The starting design is a nanobody that sits against a largely helical face of its target, a DUF4325 domain-containing protein from a Deltaproteobacteria bacterium.

Target: MARRARIWTWDRGNRLLDMDGPAALLAPVLETVLNGGLWREFKKFPSDTLNRLLPRVAVPSNIRRLVEIWIEEHQRAAA

Starting nanobody: EVQLVESGGGLVQAGGSLRLSCVASGITLSSRMLAWYRQPPGNERDWVATIFYEETAYADSVKGRFTVSRDNAKNTLYLQMNSLEPEDTATYYCWDFQDDIWGQGTLVTVSS

This is the structural model for those sequences.
């Protein structure tokens, strides 16, 4: 089943996005979310999706490290 | 019951400083992602700052003037605001990312 989430950004409005979709479509959205401090939208991205997208976004190093710590704490195999 | 309570708001002249506090009960803040938001009169809530462990991030409008910090012994989140400007006038809220909990807000008014 596709993992989809409705992500809001000021430049694109509400968009229903496939969290397993291409990085070319998702990375610009995540970049806006992180640079804009839209943390409620950030919460909607699964940690494995974040890990896949993070190398492709342009964010300050402190935001990158913050997201990396979040991924490490929340990236777990299903038990 | 989980509760976040902001305090420290008030009236301050432009160029002044103010420190806001957000005291938590029912949760331990030390391992949580926490943020400050502000709502200027008649406007939407805007992100101000985020802290997670030792990492911090700031909105461009406050970088270099505001500092977010945490005192784990007091279970308290702080926002140190320096070089305040009239456009910093807003109700300031602390926010717990993980449980989506907001405080009641504390009003900061910066007069010219």
């Amino acid at each position: 089943m596709a993992r989809r989430a409705r992500i809001w950004t000021w430049d694109r409005g509400n968009r229903l996005l496939d969290m397993d979709g291409p990085a070319a479509l998702l990375a610009p959205v995540l970049e806006t979310v992180l640079n804009g401090g839209l943390w409620r939208e950030f919460k909607k991205f699964p940690s494995d999706t974040l890990n896949r997208l993070l190398p492709r976004v342009a964010v300050p190093s402190n935001i990158r490290r913050l997201v990396e710590i979040w991924i490490e704490e929340h990236q777990r195999a299903a038990a | 019951e989980v509760q976040l309570v902001e305090s420290g708001g008030g009236l301050v002249q432009a160029g002044g400083s103010l420190r806001l506090s957000c005291v938590a009960s029912g949760i331990t803040l030390s391992s949580r992602m926490l943020a400050w938001y502000r709502q200027p009169p008649g406007n939407e809530r805007d992100w101000v700052a985020t802290i997670f462990y030792e990492e911090t991030a700031y909105a461009d409008s406050v970088k270099g003037r505001f500092t977010v910090s945490r005192d784990n012994a007091k279970n308290t989140l702080y926002l140190q605001m320096n070089s305040l400007e009239p456009e910093d006038t807003a109700t300031y809220y602390c926010w717990d990312f993980q449980d989506d909990i907001w405080g009641q807000g504390t009003l900061v008014t910066v007069s010219s």

Residues are numbered sequentially along each chain, not by an antibody scheme. Every structure here is a model, and computation alone decides whether a mutation strengthens, weakens or preserves binding.

The target's W39 is surrounded by the binder's M33, W47, T50, W95 and F97. The binder's CDR2 lies along target residues N62 to E73, while its CDR3 meets R40, F42, K43 and W70. Each trial mutates the best design so far, called the parent.

## Trial 1: Positions 31, 33, 95 and 98

The binder receives S31->K, M33->I, W95->F and Q98->L. S31 only grazes the target's E73, M33 touches W39, L66 and W70, and W95 lies against W39 and R40. Q98 touches W70 and makes a backbone hydrogen bond with K43.

The set is computed to be strongly unfavorable. No reliable pose emerges, and the blame cannot be assigned to any one mutation.

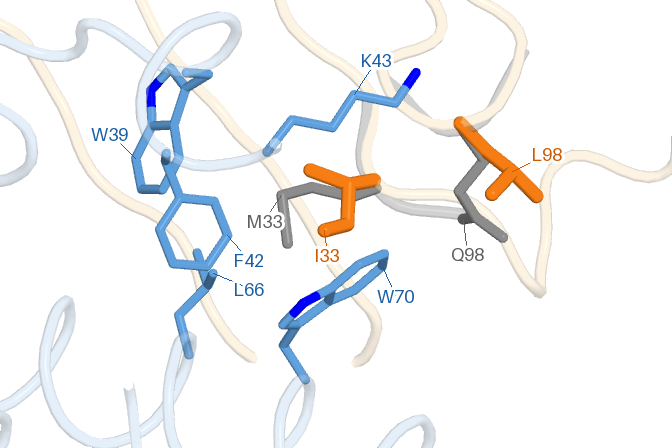
M33->I and Q98->L, overlaid on the parent's pose near W39, K43 and W70, with old side chains gray, new ones orange and target residues blue. Dashes in these pictures mark polar contacts in a single prediction; the discussion ignores those that don't recur across predictions.

## Trial 2: Position 33

M33->F puts a ring in CDR1 where methionine meets the target's W39, L66 and W70.

The computed effect is neutral, so the parent stays. F33 keeps the same partners, suggesting that a ring suits this hydrophobic patch. Elsewhere, the binder's Y37 loses its hydrogen bond to the G37 backbone, and its A57 leaves I63.

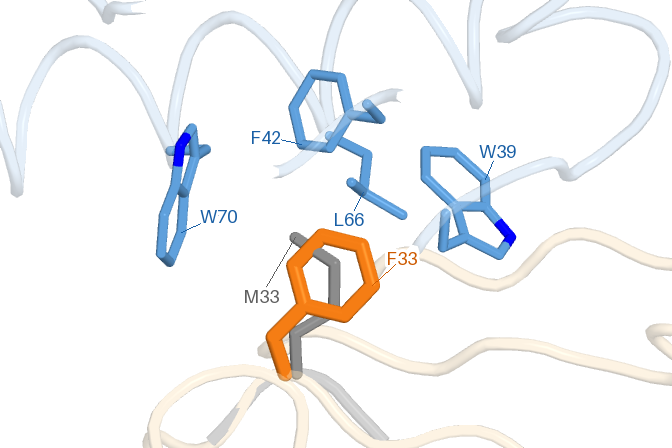
M33->F beside the target's W39, F42, L66 and W70.

## Trial 3: Position 52

F52->W enlarges a CDR2 ring that rests on the target's L66, I69 and W70.

This is computed to be unfavorable, and the binder's placement becomes uncertain. The indole may be too bulky for this stretch of helix.

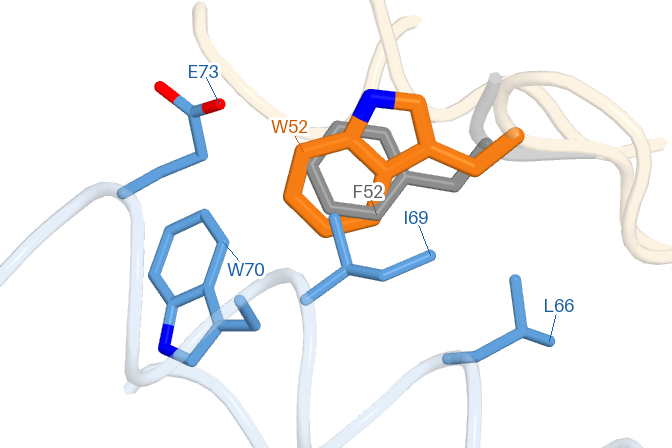
F52->W with the target's L66, I69, W70 and E73.

## Trial 4: Position 53

Y53->R replaces a CDR2 tyrosine that touches the target's I69 and E73 and hydrogen-bonds to the latter.

The mutation is computed to be favorable and enters the parent. R53 forms a salt bridge with E73, and this charge pairing probably outweighs the lost ring contacts.

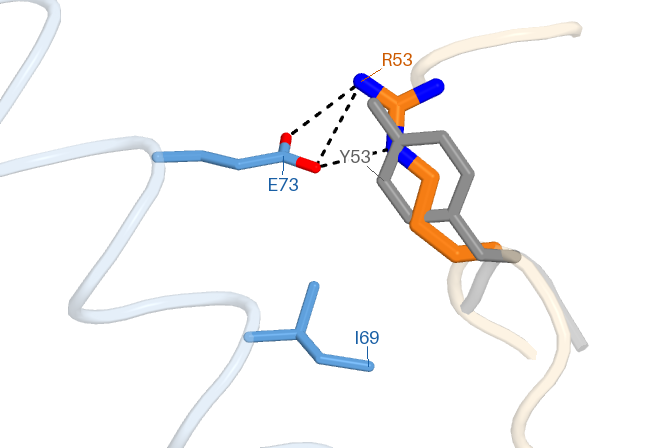
Y53->R next to the target's I69 and E73.

## Trial 5: Position 100

D100->A removes the CDR3 carboxylate that forms a salt bridge with the target's R40.

The result is computed to be strongly unfavorable. A100 makes no lasting contact with the target, which suggests that the charge pair is an important anchor.

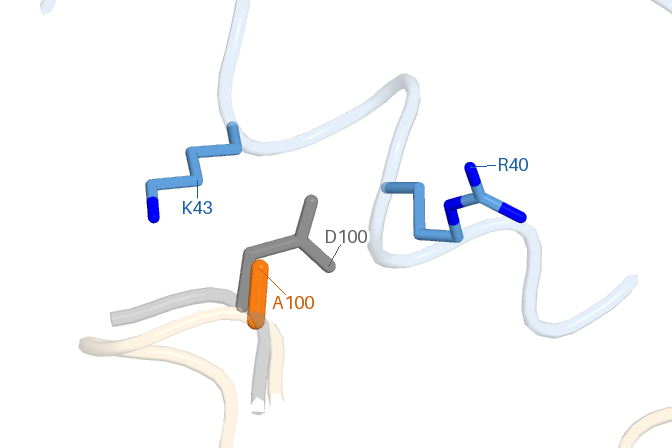
D100->A near the target's R40 and K43.

## Trial 6: Position 50

In CDR2, T50 lies against the target's W39 and hydrogen-bonds to it. The mutation is T50->D.

It is computed to be highly unfavorable, with no dependable pose. Aspartate can accept hydrogen bonds, but burying its charge beside a tryptophan is probably costly.

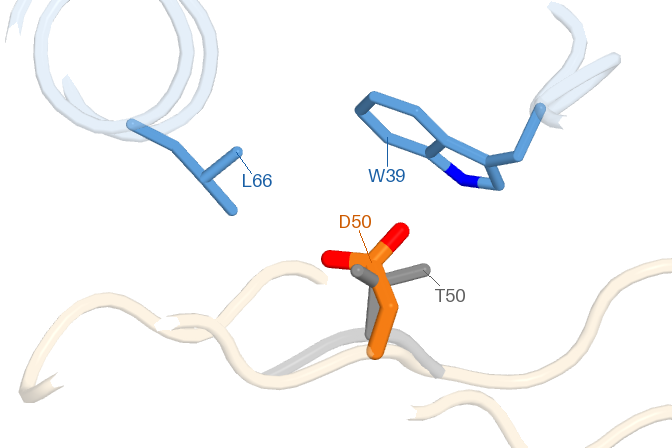
T50->D, overlaid on the parent's pose, with the target's W39 and L66.

## Trial 7: Position 95

W95->V shrinks the CDR3 residue that lies against the target's W39 and R40.

Computation finds this strongly unfavorable. V95 has no persistent target contact, and the binder's F97 loses its packing against F42, K43 and W70, although R53 gains I69. The large ring seems both to supply contact and to support its loop.

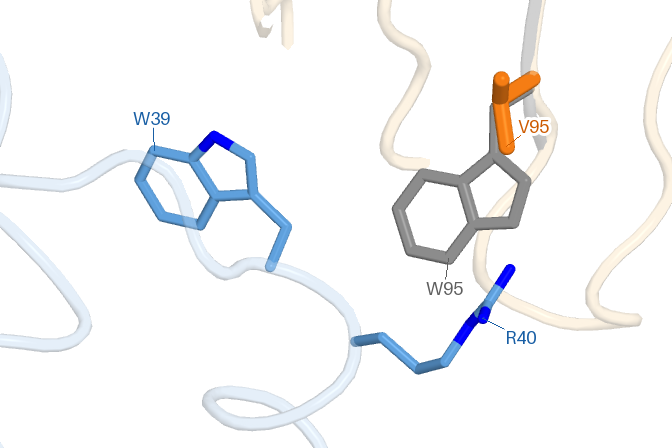
W95->V beside the target's W39 and R40.

## Trial 8: Position 57

A57->D introduces a charge where a CDR2 methyl group touches the target's I63.

The change is computed to be very unfavorable, and the model settles on no convincing arrangement. A carboxylate against isoleucine would likely shed water without finding a polar partner.

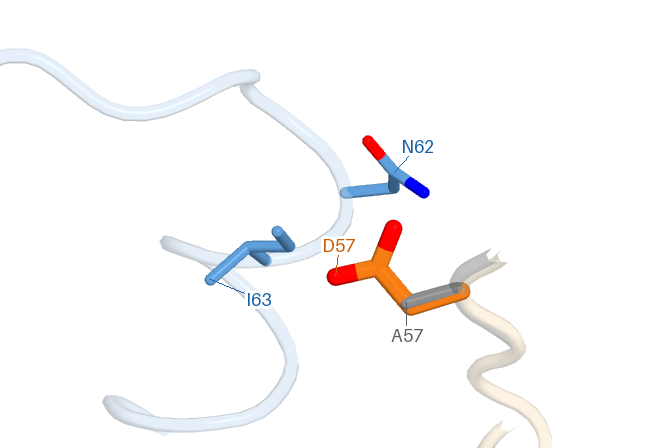
A57->D, overlaid on the parent's pose, near the target's N62 and I63.

## Trial 9: Position 97

F97->T removes a CDR3 ring that touches the target's W39, F42, K43 and W70. This position also makes a backbone hydrogen bond with K43.

The mutation is computed to be neutral and is not kept. T97 retains the hydrogen bond and the W70 contact. The binder's Q98 loses K43 and W70, while R53 gains I69. Despite its many neighbors, the ring appears dispensable.

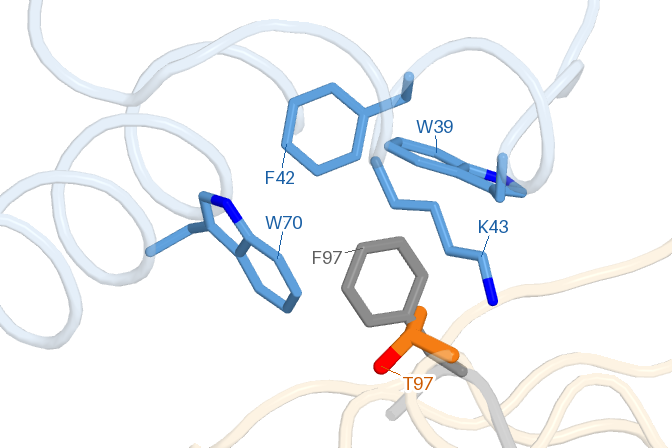
F97->T among the target's W39, F42, K43 and W70.

## Trial 10: Positions 50, 52, 56 and 100

This trial combines T50->V, F52->L, T56->I and D100->T. In the parent, T50 hydrogen-bonds to the target's W39, F52 covers L66, I69 and W70, T56 makes a backbone hydrogen bond with N62, and D100 pairs with R40.

Together they are computed to be unfavorable. L52 and I56 preserve the old contacts, but V50 touches W39 without a hydrogen bond, and T100 trades the salt bridge for a hydrogen bond to K43. The binder's Y37, W95 and F97 also lose contacts. The missing polar interactions are plausible causes, though neither is isolated here.

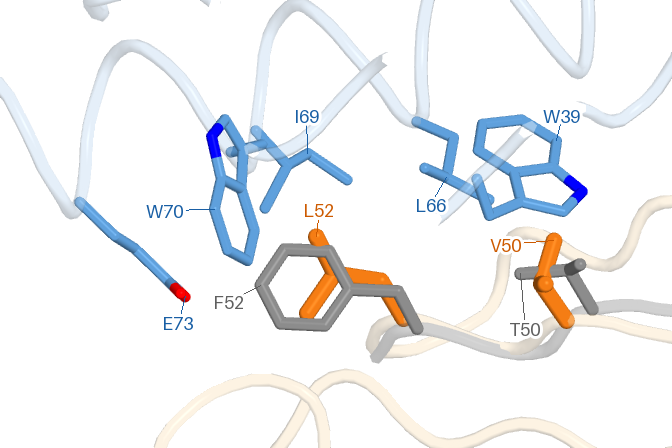
F52->L and T50->V with the target's W39, L66, I69 and W70.

## Trial 11: Position 33

M33->V puts a short, branched side chain where methionine reaches the target's W39, L66 and W70.

The computed outcome is strongly unfavorable, with no trustworthy pose. Since phenylalanine is tolerated, valine probably lacks the reach to fill this space.

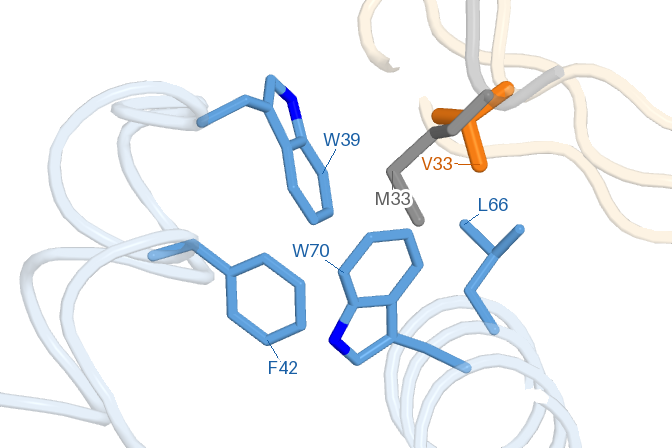
M33->V facing the target's W39, F42, L66 and W70.

## Trial 12: Position 55

E55->R reverses the charge of a CDR2 residue lying against the target's R65 and L66.

The reversal is computed to be highly unfavorable and leaves the binding mode unresolved. Repulsion from R65 is a likely reason.

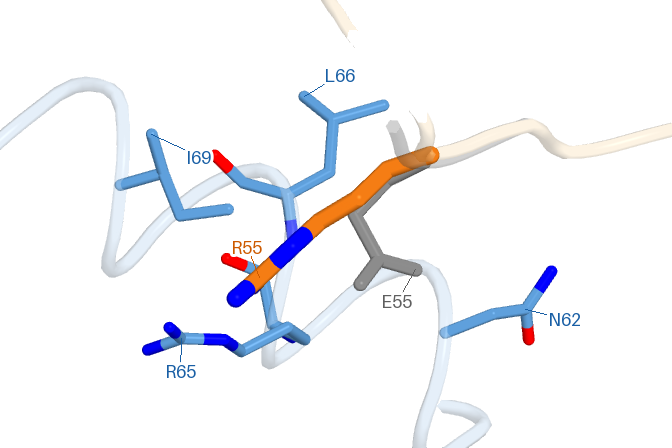
E55->R, overlaid on the parent's pose, near the target's R65 and L66.

## Trial 13: Positions 53, 56, 57 and 97

The mutations are R53->A, T56->N, A57->T and F97->W. R53 pairs with the target's E73, and A57 touches I63. T56 and F97 make backbone hydrogen bonds with N62 and K43, respectively, and F97 also meets W39, F42 and W70.

This combination is computed to be strongly unfavorable, and no credible pose is found. Losing the E73 salt bridge may contribute, but the effects cannot be separated.

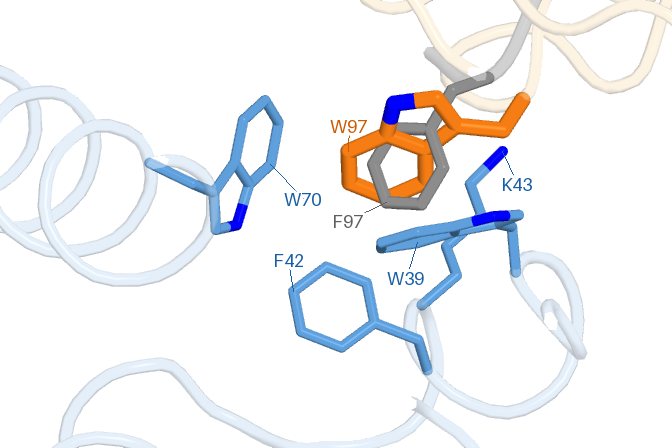
F97->W, overlaid on the parent's pose, among the target's W39, F42, K43 and W70.

## Trial 14: Position 100

D100->M swaps the partner of the target's R40 for a longer, uncharged side chain.

The swap is computed to be very unfavorable, and the binder has no well-defined placement. Together with the alanine result, this suggests that nonpolar bulk cannot substitute for the charge.

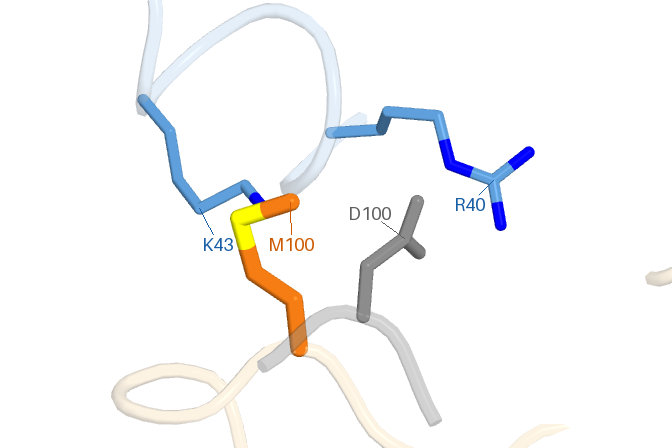
D100->M near the target's R40 and K43.

## Trial 15: Position 55

E55->L makes the binder's contact with the target's R65 and L66 hydrophobic.

Computed binding is essentially unchanged, and the parent stands. L55 keeps both neighbors and adds I69. The position apparently does not need a negative charge, even though it rejects arginine.

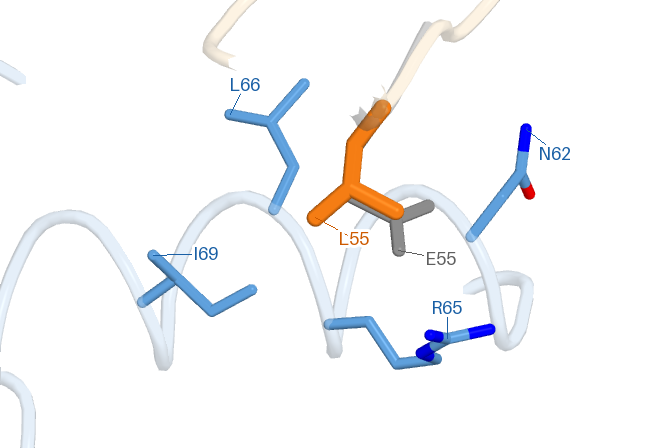
E55->L beside the target's R65, L66 and I69.

## Trial 16: Positions 33, 55, 56 and 57

M33->F is combined with E55->V, T56->N and A57->V. M33 touches the target's W39, L66 and W70, E55 touches R65 and L66, T56 makes its backbone hydrogen bond with N62, and A57 touches I63.

The set is computed to be favorable, and all four mutations carry forward. F33 adds F42, V55 adds N62, and V57 adds N62 and L66, while N56 preserves the hydrogen bond. Fuller hydrophobic packing is a plausible explanation, but no single mutation can take the credit, and M33->F alone is neutral.

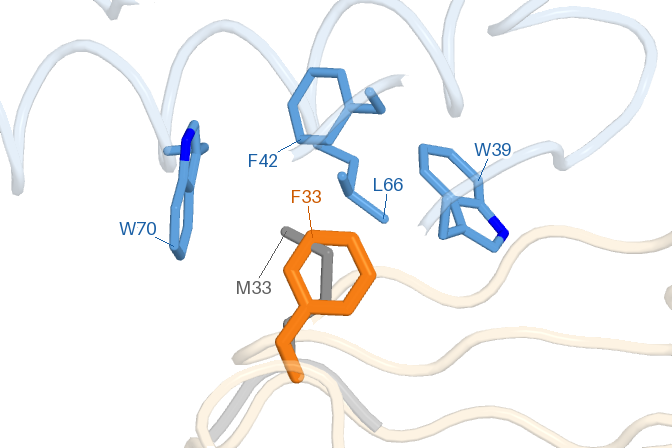
M33->F with the target's W39, F42, L66 and W70.

## Trial 17: Position 97

F97->A reduces the ring touching the target's W39, F42, K43 and W70 to a methyl group.

Computed to be favorable, this mutation joins the parent. A97 keeps only the backbone hydrogen bond with K43. The binder's W95 gains contact with K43, while Q98 loses its hydrogen bond there. The contacts do not readily explain the gain, though removing the ring may relieve crowding now that F33 occupies the same patch.

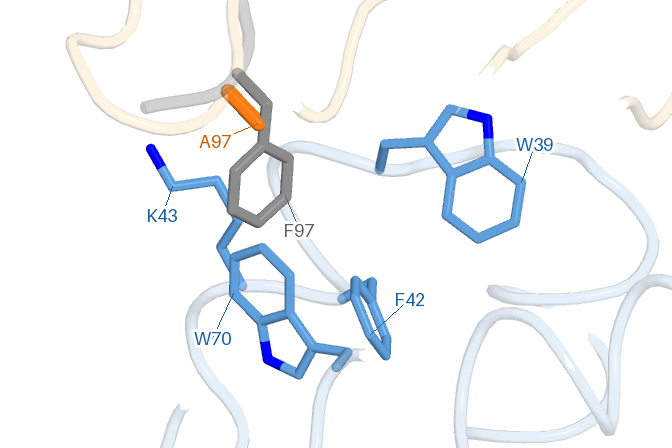
F97->A among the target's W39, F42, K43 and W70.

## Trial 18: Position 57

V57->F places a ring where valine meets the target's N62, I63 and L66.

The effect is computed to be strongly unfavorable. F57 keeps I63 and reaches W39 but loses N62 and L66. The binder's Y37 also loses its backbone hydrogen bonds to G37 and W39, and its packing against W39. The ring probably pushes the neighboring interface out of position.

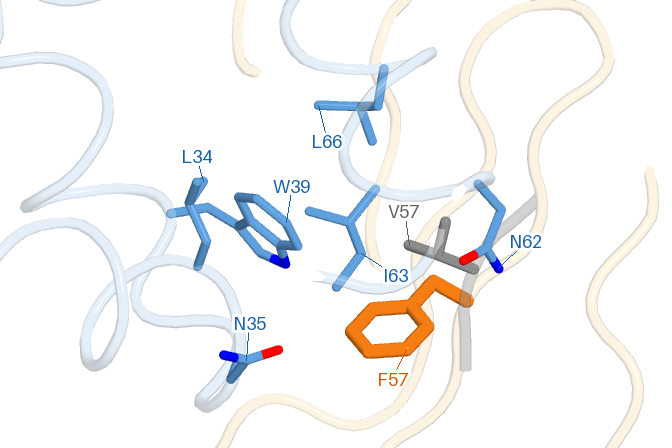
V57->F near the target's W39, N62, I63 and L66.

## Trial 19: Position 50

T50->F replaces a threonine that touches the target's W39 and L66 and hydrogen-bonds to W39.

This is computed to be highly unfavorable. F50 touches both residues but lacks the hydrogen bond. The binder's F33 shifts from W39 toward I69 and E73, A97 gains W70, and Y37 loses its hydrogen bonds to G37 and W39. The site seems too tight for a ring.

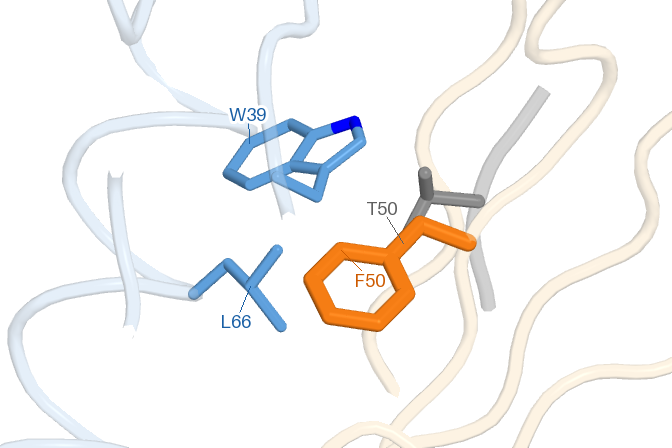
T50->F beside the target's W39 and L66.

## What the target wants

The best design comes from trial 17 and carries M33->F, Y53->R, E55->V, T56->N, A57->V and F97->A. It is computed to be far more favorable than the start, with a confidently modelled interface.

Final nanobody: EVQLVESGGGLVQAGGSLRLSCVASGITLSSRFLAWYRQPPGNERDWVATIFREVNVYADSVKGRFTVSRDNAKNTLYLQMNSLEPEDTATYYCWDAQDDIWGQGTLVTVSS

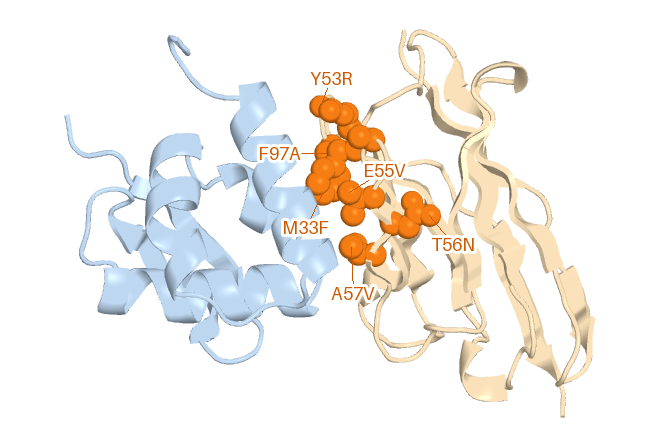
The final complex, with the target pale blue, the binder pale orange and side chains that differ from the start as orange spheres.

The predictions favor a closely fitted hydrophobic core around the target's W39, L66 and W70. On the binder, this means methionine or phenylalanine at 33, phenylalanine at 52, tryptophan at 95, and a small, neutral hydrogen-bonding residue such as threonine at 50. Framework residues Y37 and W47, which are never varied, hold the target's G36 to W39 segment in the model.

Around that core, the predictions favor complementary charges, with the binder's R53 facing E73 and its D100 facing R40. In the final model, the binder's E54 also pairs with R65. Valines at 55 and 57 fit along the target helix, while 56 and 97 make backbone hydrogen bonds, and alanine is preferred to phenylalanine at 97 in the design carrying F33.

The predictions argue against aspartate or phenylalanine at 50 and 57, tryptophan at 52, arginine at 55, valine at 33 or 95, and loss of the negative charge at 100.